# A nanobody against D-ribose pyranase

The target is D-ribose pyranase from Staphylococcus aureus.

Target sequence: MKKSAVLNEHISKAIATIGHFDLLTINDAGMPIPNDHRRIDLAVTKNLPRFIDVLATVLEEMEIQKIYLAEEIKEHNPTQLQQIKQLISSEIEIIFIPHEEMKSNLAHPLNKGNIRTGETTPYSNIALESNVTF

Starting nanobody, numbered sequentially rather than by an antibody scheme: QLQLQESGPGLVKPSETLSLTCTVSGGSLFGFGYYWGWIRQPPGKGLEWIGHIDGPDSTKYNPSLENRVTISVDTSKNQFSLKLSSVTAADTAVYYCARVERRDPDIEHRGQGTLVTVSS

Predicted structure:
Amino acid sequence: MKKSAVLNEHISKAIATIGHFDLLTINDAGMPIPNDHRRIDLAVTKNLPRFIDVLATVLEEMEIQKIYLAEEIKEHNPTQLQQIKQLISSEIEIIFIPHEEMKSNLAHPLNKGNIRTGETTPYSNIALESNVTF
Amino acid sequence: QLQLQESGPGLVKPSETLSLTCTVSGGSLFGFGYYWGWIRQPPGKGLEWIGHIDGPDSTKYNPSLENRVTISVDTSKNQFSLKLSSVTAADTAVYYCARVERRDPDIEHRGQGTLVTVSS
């Protein structure tokens, strides 16, 4: 049985293929993720799985250098923003962009996976930019 | 096809503000994997980085210029702009806007450039 934190085969494959500067996204249930090979749909029902639990699990296996968040999270979901900040090192650069740009970039060639969670709180979307482990 | 076009006055008086606009076609300003910036080349000298953006509130400036420089964005027009205040003759240069790949930070796409002369 797999010993590492990520048991999901599609997430494990995405992380294994990620190089420096590649992206992986984790999204709420409402995010309009394209129906292509990068879509990883984990949603079972409302709030199952929660966004923050999926994020914590991915961060155990993925070295990051930068994250992208919607500007709107600051006003509309400060609790989720604070939970995200508690999971990442203070030296990780946080880039706030308009939510519409978060959506438009889901098909970007650097995106190697778009994970859908059951999260129902607003603007619970993150793009993770990979660092190297060496 | 990506195109970047610089526009603005070619002549600026000393102590005034140099103002340039970059109009982008064939690409989005806030796509992942890129940042957008300004560089300049004074006569007979090498290229000098001025600053860049990769989000509405995410700018970085050359420390030697940061007191005088502002880079801003108009997403409705797919444009970004440079303002350099309190100019002197030393600010005379060819100014370029550029898109740069994060994976390879060498300049990937540069506009044609515009000469700005600071003179009385």

Every structure and effect on binding described here is computed, not measured.

## CDR3 and its neighbouring loops

Round 1 makes Arg102Glu + Ile107Val in the binder's CDR3. The starting nanobody cannot be placed reliably, so the old contacts are unknown. The pair is expected to enhance affinity greatly and gives the new parent sequence. Glu102 lies against target Phe21 and forms a salt bridge with Lys66, although the target's acidic Glu129 is close; Val107 makes no lasting contact. Removing a positive charge near that lysine may be what matters.

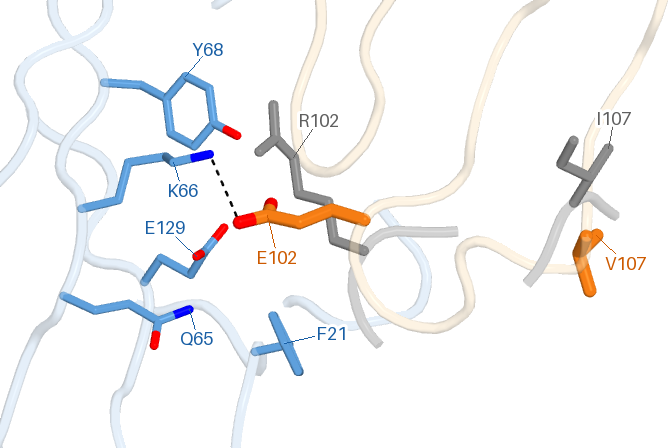
Arg102Glu + Ile107Val with target Phe21, Lys66 and Glu129, showing old side chains in gray, new ones in orange and target residues in blue. Dashes in these pictures mark polar contacts in a single prediction; some don't hold up in repeat predictions, and the text doesn't count them.

Round 2 brings Gly33Phe + Asp54Glu + Pro56Ser + Glu101Asp. In CDR1, the backbone of Gly33 hydrogen-bonds to target Tyr68. In CDR2, Asp54 sits near target Glu93, and Pro56 grazes target Glu71 and Phe96. Binder Glu101 has no steady partner. A large gain in affinity is expected, and all four carry forward.

Phe33 keeps the backbone bond and nestles among target Phe21, Leu23, His108, Leu110 and Glu129, while binder Phe32 gives up some contacts. Glu54, still near target Glu93, reaches Ile95 and pairs with Lys66. Ser56 hydrogen-bonds to target Glu71 and the Phe96 backbone, and Asp101 stays unengaged. The likely gains are buried nonpolar surface and a backbone NH, which proline cannot offer to the target's strand.

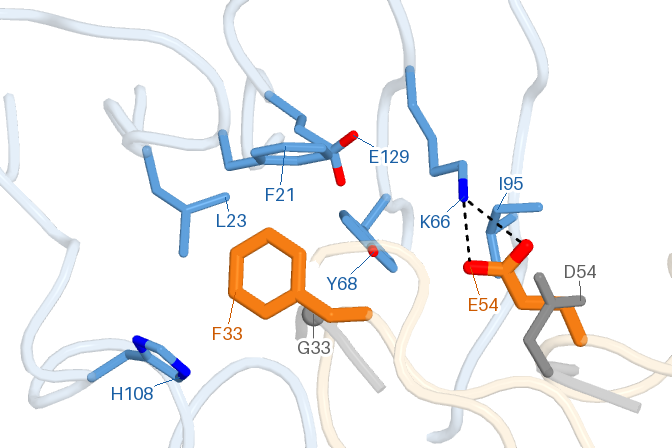
Gly33Phe + Asp54Glu with target Phe21, Leu23, Lys66, Tyr68 and Ile95.

Round 3 tries Gly31Ser + Ser58Asn + Glu102Ser. Gly31 has no stable contact, Ser58 skims target residues Glu93 to Ile95, and Glu102 holds target Phe21 and Lys66. The set is expected to help slightly and joins the parent sequence. Asn58 hydrogen-bonds to target Glu93 and rests on Ile95, Ser31 remains free, and Ser102 makes only glancing contact. The lost salt bridge may be offset by Asn58 and by less repulsion from target Glu129.

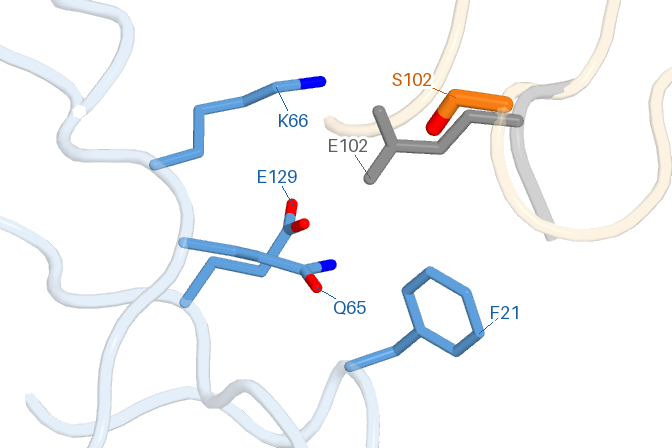
Glu102Ser with target Phe21, Lys66 and Glu129.

## The polar rim and the aromatic patch

In round 4, Ser28His + Ser56Arg + Asp57Tyr replaces hydrogen-bond partners of target Glu101 (Ser28) and of target Glu71 and Phe96 (Ser56), plus a salt bridge to target Lys74 (Asp57). This is expected to reduce affinity sharply, so the parent sequence stands. Arg56 pairs with target Glu71, but His28 hardly reaches its partner and Tyr57 merely leans on target Lys74 and Phe96. Binder Glu54 also loses its salt bridge, suggesting that the bulkier residues shift the fit.

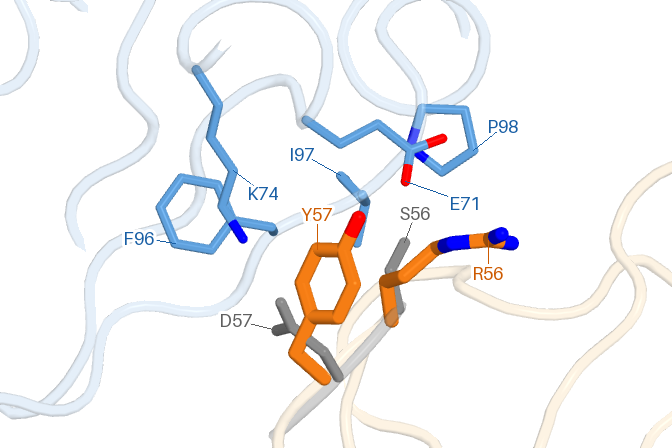
Ser56Arg + Asp57Tyr with target Glu71, Lys74 and Phe96.

Round 5 tests Phe32Trp + Ser102Tyr. Phe32 sits among target Leu23, Tyr68, Ile97, Asn105 and Ala127, while Ser102 brushes target Phe21 and Lys66. The pair is expected to hurt binding and is dropped. Tyr102 gains hydrogen bonds to target Lys66, Tyr68 and Glu129, but Trp32 trades target Ile97 for His108, and binder Phe33 loses its backbone bond. New polar contacts apparently do not repay a disturbed CDR1.

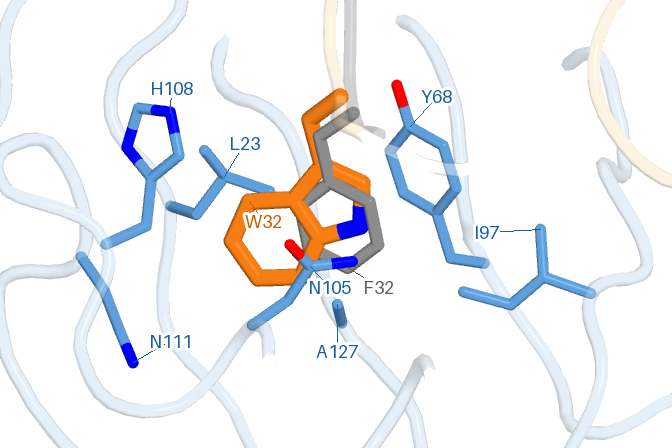
Phe32Trp with target Leu23, Tyr68, Ile97 and His108.

Phe30Val + Phe33Val, in round 6, replaces one ring lying on target Ile97, Pro98 and Glu101 and another covering the patch around target Phe21 and Leu23. Affinity is expected to fall steeply, and neither is kept. Val30 retains the same partners, whereas Val33 loses target Phe21, Leu23 and Glu129. Although binder Phe32 regains its earlier contacts, valine is probably too short to cover the patch.

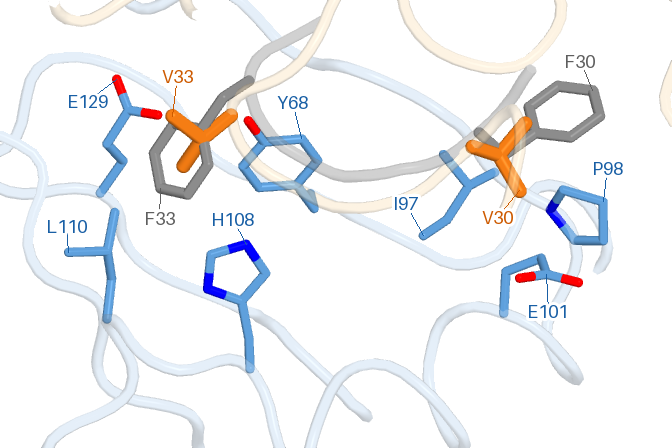
Phe30Val + Phe33Val with target Tyr68, Ile97, Pro98, His108 and Leu110.

Round 7 makes Ser28His + Arg103Phe, where the serine bonds to target Glu101 and the arginine rests on target Phe21. These substitutions are expected to hurt considerably and are set aside. His28 keeps the hydrogen bond, and Phe103 touches both target Phe21 and Leu110. Binder Phe33 loses its backbone bond to target Tyr68, but other bonds appear, and the contacts do not readily explain so large a loss.

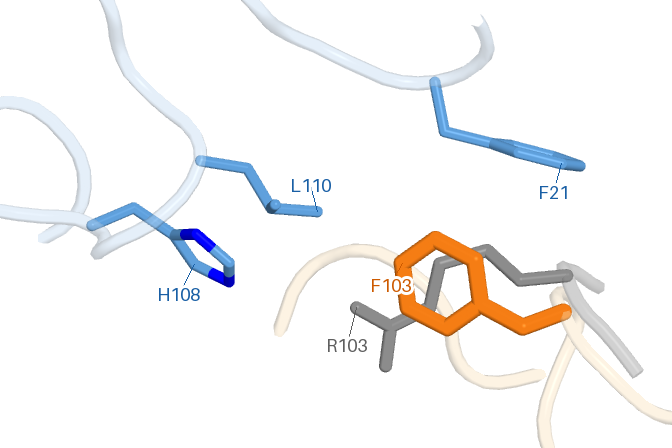
Arg103Phe with target Phe21, His108 and Leu110.

## The strand around target Phe96 and the adjoining surface

Round 8 combines Phe33Val + Ser56Pro + Asn58Ser, at residues that respectively cover the target's Phe21 patch, bond to its Glu71 and Phe96, and bond to its Glu93. The combination is expected to reduce affinity greatly and is discarded. No dependable binding geometry emerges, plausibly because CDR1 and CDR2 lose their footing together.

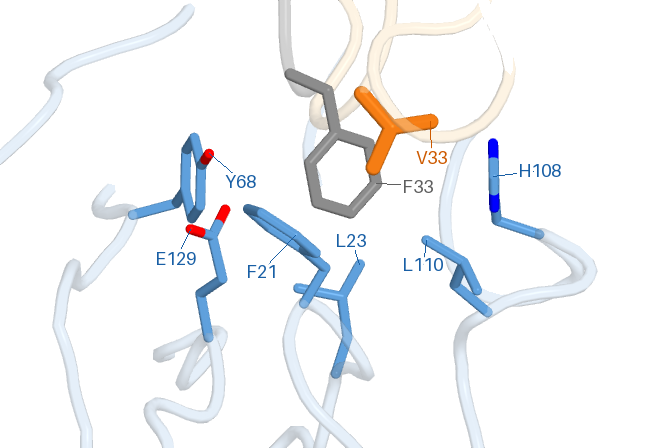
Phe33Val with target Phe21, Leu23, Tyr68 and Leu110.

Round 9 introduces Glu54His + Ser56Pro. Glu54 pairs with target Lys66, and Ser56 bonds to target Glu71 and Phe96. Much weaker binding is expected, leaving the parent sequence unchanged. His54 touches target Lys66 and Ile95 without a salt bridge, Pro56 forms no hydrogen bonds, and binder Asn58 and Lys60 both release target Glu93. The polar contacts of CDR2 seem to depend on one another.

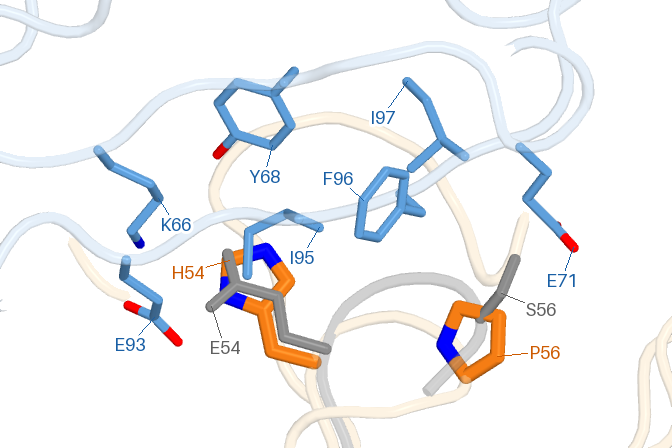
Glu54His + Ser56Pro with target Lys66, Glu71, Glu93 and Phe96.

In round 10, Phe32Ile + Ser56His + Arg103Val alters the ring beside target Leu23 and Tyr68, the serine on target Phe96 and the arginine on target Phe21. It is expected to hurt badly and is not retained. The complex is too uncertain to read, though lost aromatic packing and crowding at the strand are both possible causes.

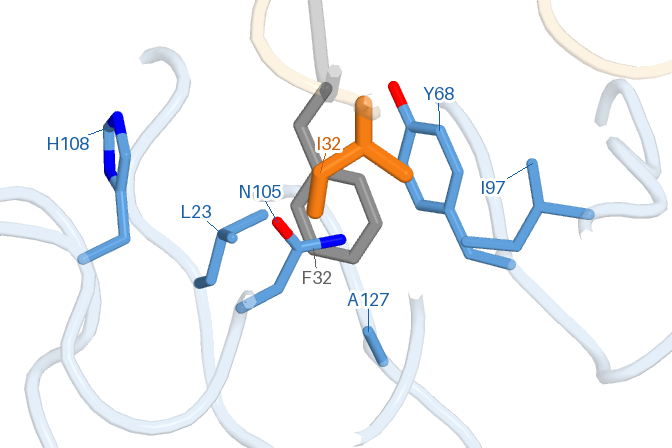
Phe32Ile with target Leu23, Tyr68, Ile97 and Ala127.

Round 11 applies Glu54Asp + Ser56Pro, restoring starting residues at the contacts with target Lys66, Glu71 and Phe96. Predicted affinity drops far below that of the parent sequence, which stays. The binder finds no convincing placement, perhaps because aspartate has less reach and proline cannot donate hydrogen bonds. That explanation is incomplete, since the round 1 design docks with both residues.

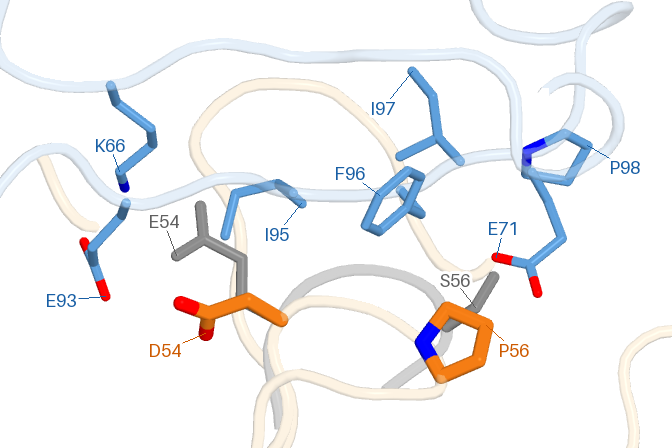
Glu54Asp + Ser56Pro with target Lys66, Glu71, Ile95 and Phe96.

## The CDR1 rings and the CDR2 charges

Round 12 makes Phe32Trp + Phe33Tyr + Asn58Pro. Both phenylalanines contact target Leu23 and Tyr68, and Asn58 engages target Glu93 and Ile95. The trio is expected to reduce affinity markedly and goes no further. The new rings keep their partners, and Tyr33 adds a bond to the backbone of target Phe21. Pro58, however, disengages, and binder Lys60 loses its salt bridge, so the damage may lie mainly in CDR2.

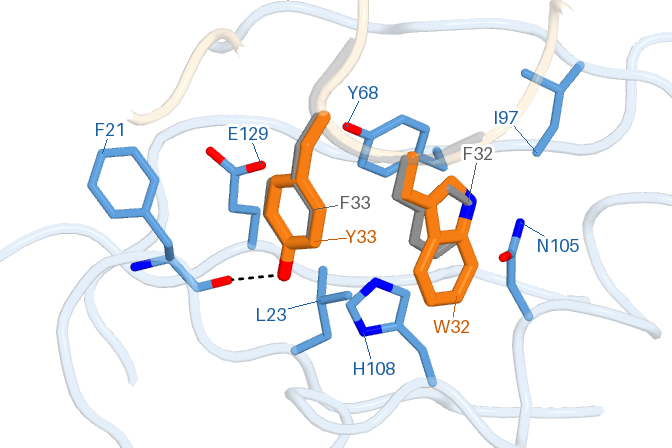
Phe32Trp + Phe33Tyr with target Phe21, Leu23, Tyr68 and His108.

Round 13 tries Ser28Tyr + Phe30Tyr + Glu54Val + Asp57Lys. Ser28 and Phe30 meet target Glu101, while the two acids pair with target Lys66 and Lys74. A severe loss of affinity is expected, and nothing carries forward. The new contacts cannot be assigned, but removing both acids and placing a lysine where it could face target Lys74 probably spoils the charge match.

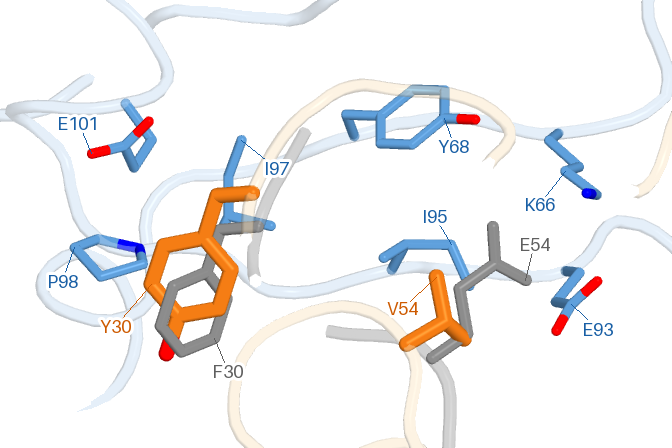
Phe30Tyr + Glu54Val with target Lys66, Ile95, Ile97 and Glu101.

Round 14 brings Phe33Lys + Gly55Phe + Lys60Arg + Arg103Phe. Phe33 and Arg103 share target Phe21, Gly55 skims target Ile95 to Ile97, and Lys60 pairs with target Glu93. The set is expected to hurt greatly and is rejected. The modelled position is unreliable; a charge on the largely nonpolar patch or a ring in glycine's narrow space could be responsible.

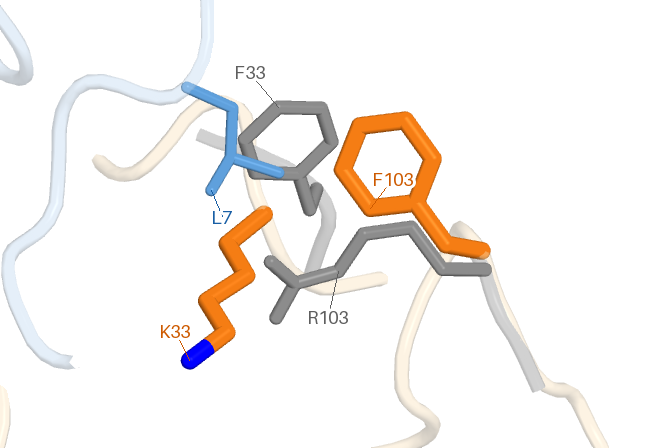
Phe33Lys + Arg103Phe with target Leu7, the old binder superimposed on the new pose.

Round 15 tests Phe32Gln + Glu54Ile + Ser102Leu + Arg103Met. Phe32 spans target Leu23, Tyr68 and Ile97, Glu54 pairs with target Lys66, and the CDR3 residues lie by target Phe21. Affinity is expected to be far lower, so the parent sequence remains. Gln32 bonds to target Glu129 and the Phe21 backbone, while binder Phe33 leaves target Phe21 and Leu23. Ile54 keeps only target Ile95, Leu102 makes little contact, and Met103 stays on target Phe21. A displaced CDR1 and the missing salt bridge are the likely costs.

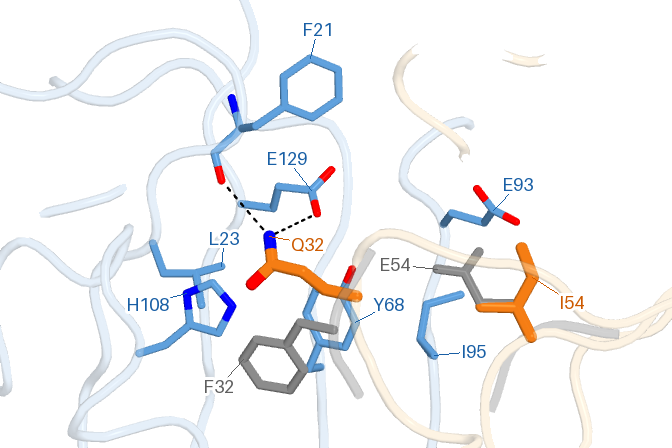
Phe32Gln + Glu54Ile with target Phe21, Leu23, Tyr68, Ile95 and Glu129.

In round 16, Phe32Asn + Gly55Phe + Asp57Val changes the ring on target Tyr68, the glycine beside target Phe96 and the acid paired with target Lys74. This is expected to reduce affinity heavily and is not adopted. With no trustworthy structure, lost packing, crowding and lost charge pairing cannot be told apart.

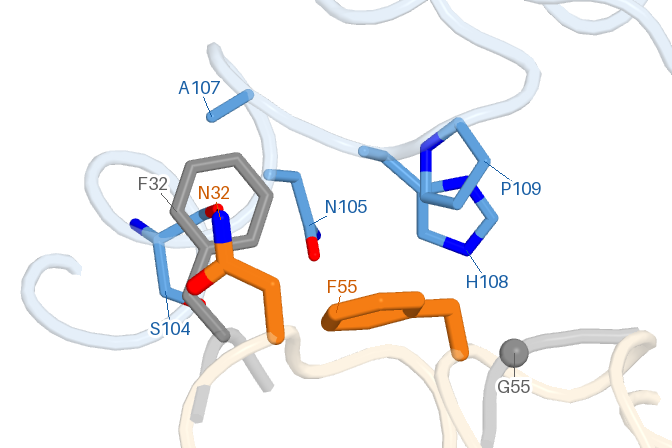
Phe32Asn + Gly55Phe with target Asn105, His108 and Pro109, the old binder superimposed on the new pose.

## The whole interface

The best design is that of round 3, which differs from the start by Gly31Ser + Gly33Phe + Asp54Glu + Pro56Ser + Ser58Asn + Glu101Asp + Arg102Ser + Ile107Val. Its interface is modelled with confidence, and it is expected to bind far better than the starting nanobody.

Final sequence: QLQLQESGPGLVKPSETLSLTCTVSGGSLFSFFYYWGWIRQPPGKGLEWIGHIEGSDNTKYNPSLENRVTISVDTSKNQFSLKLSSVTAADTAVYYCARVDSRDPDVEHRGQGTLVTVSS

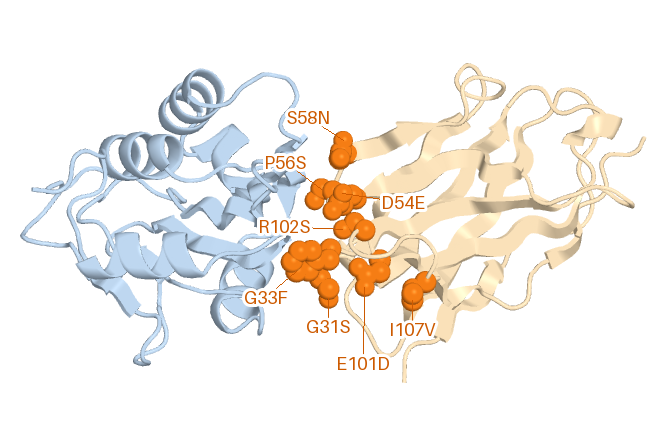
The final complex, with the target in pale blue, the binder in pale orange and side chains that differ from the start as orange spheres.

The predictions favor phenylalanines at binder positions 30, 32 and 33, covering the target from Ile97 and Pro98 across Tyr68 to Leu23 and Phe21. At the edges, Ser28 bonds to target Glu101 and Arg103 rests on target Phe21, beside a small, neutral binder residue 102. In CDR2 they favor polar matching: Glu54 and Asp57 opposite target Lys66 and Lys74, Asn58 and Lys60 opposite target Glu93, and a compact Gly55 and Ser56 along the target's Phe96 strand.

Because the substitutions come in groups, individual effects remain inferences. Even so, the predictions weigh against smaller or polar replacements for the CDR1 rings, loss of the CDR2 acids, bulk at binder positions 55 and 56, and proline at 56 or 58.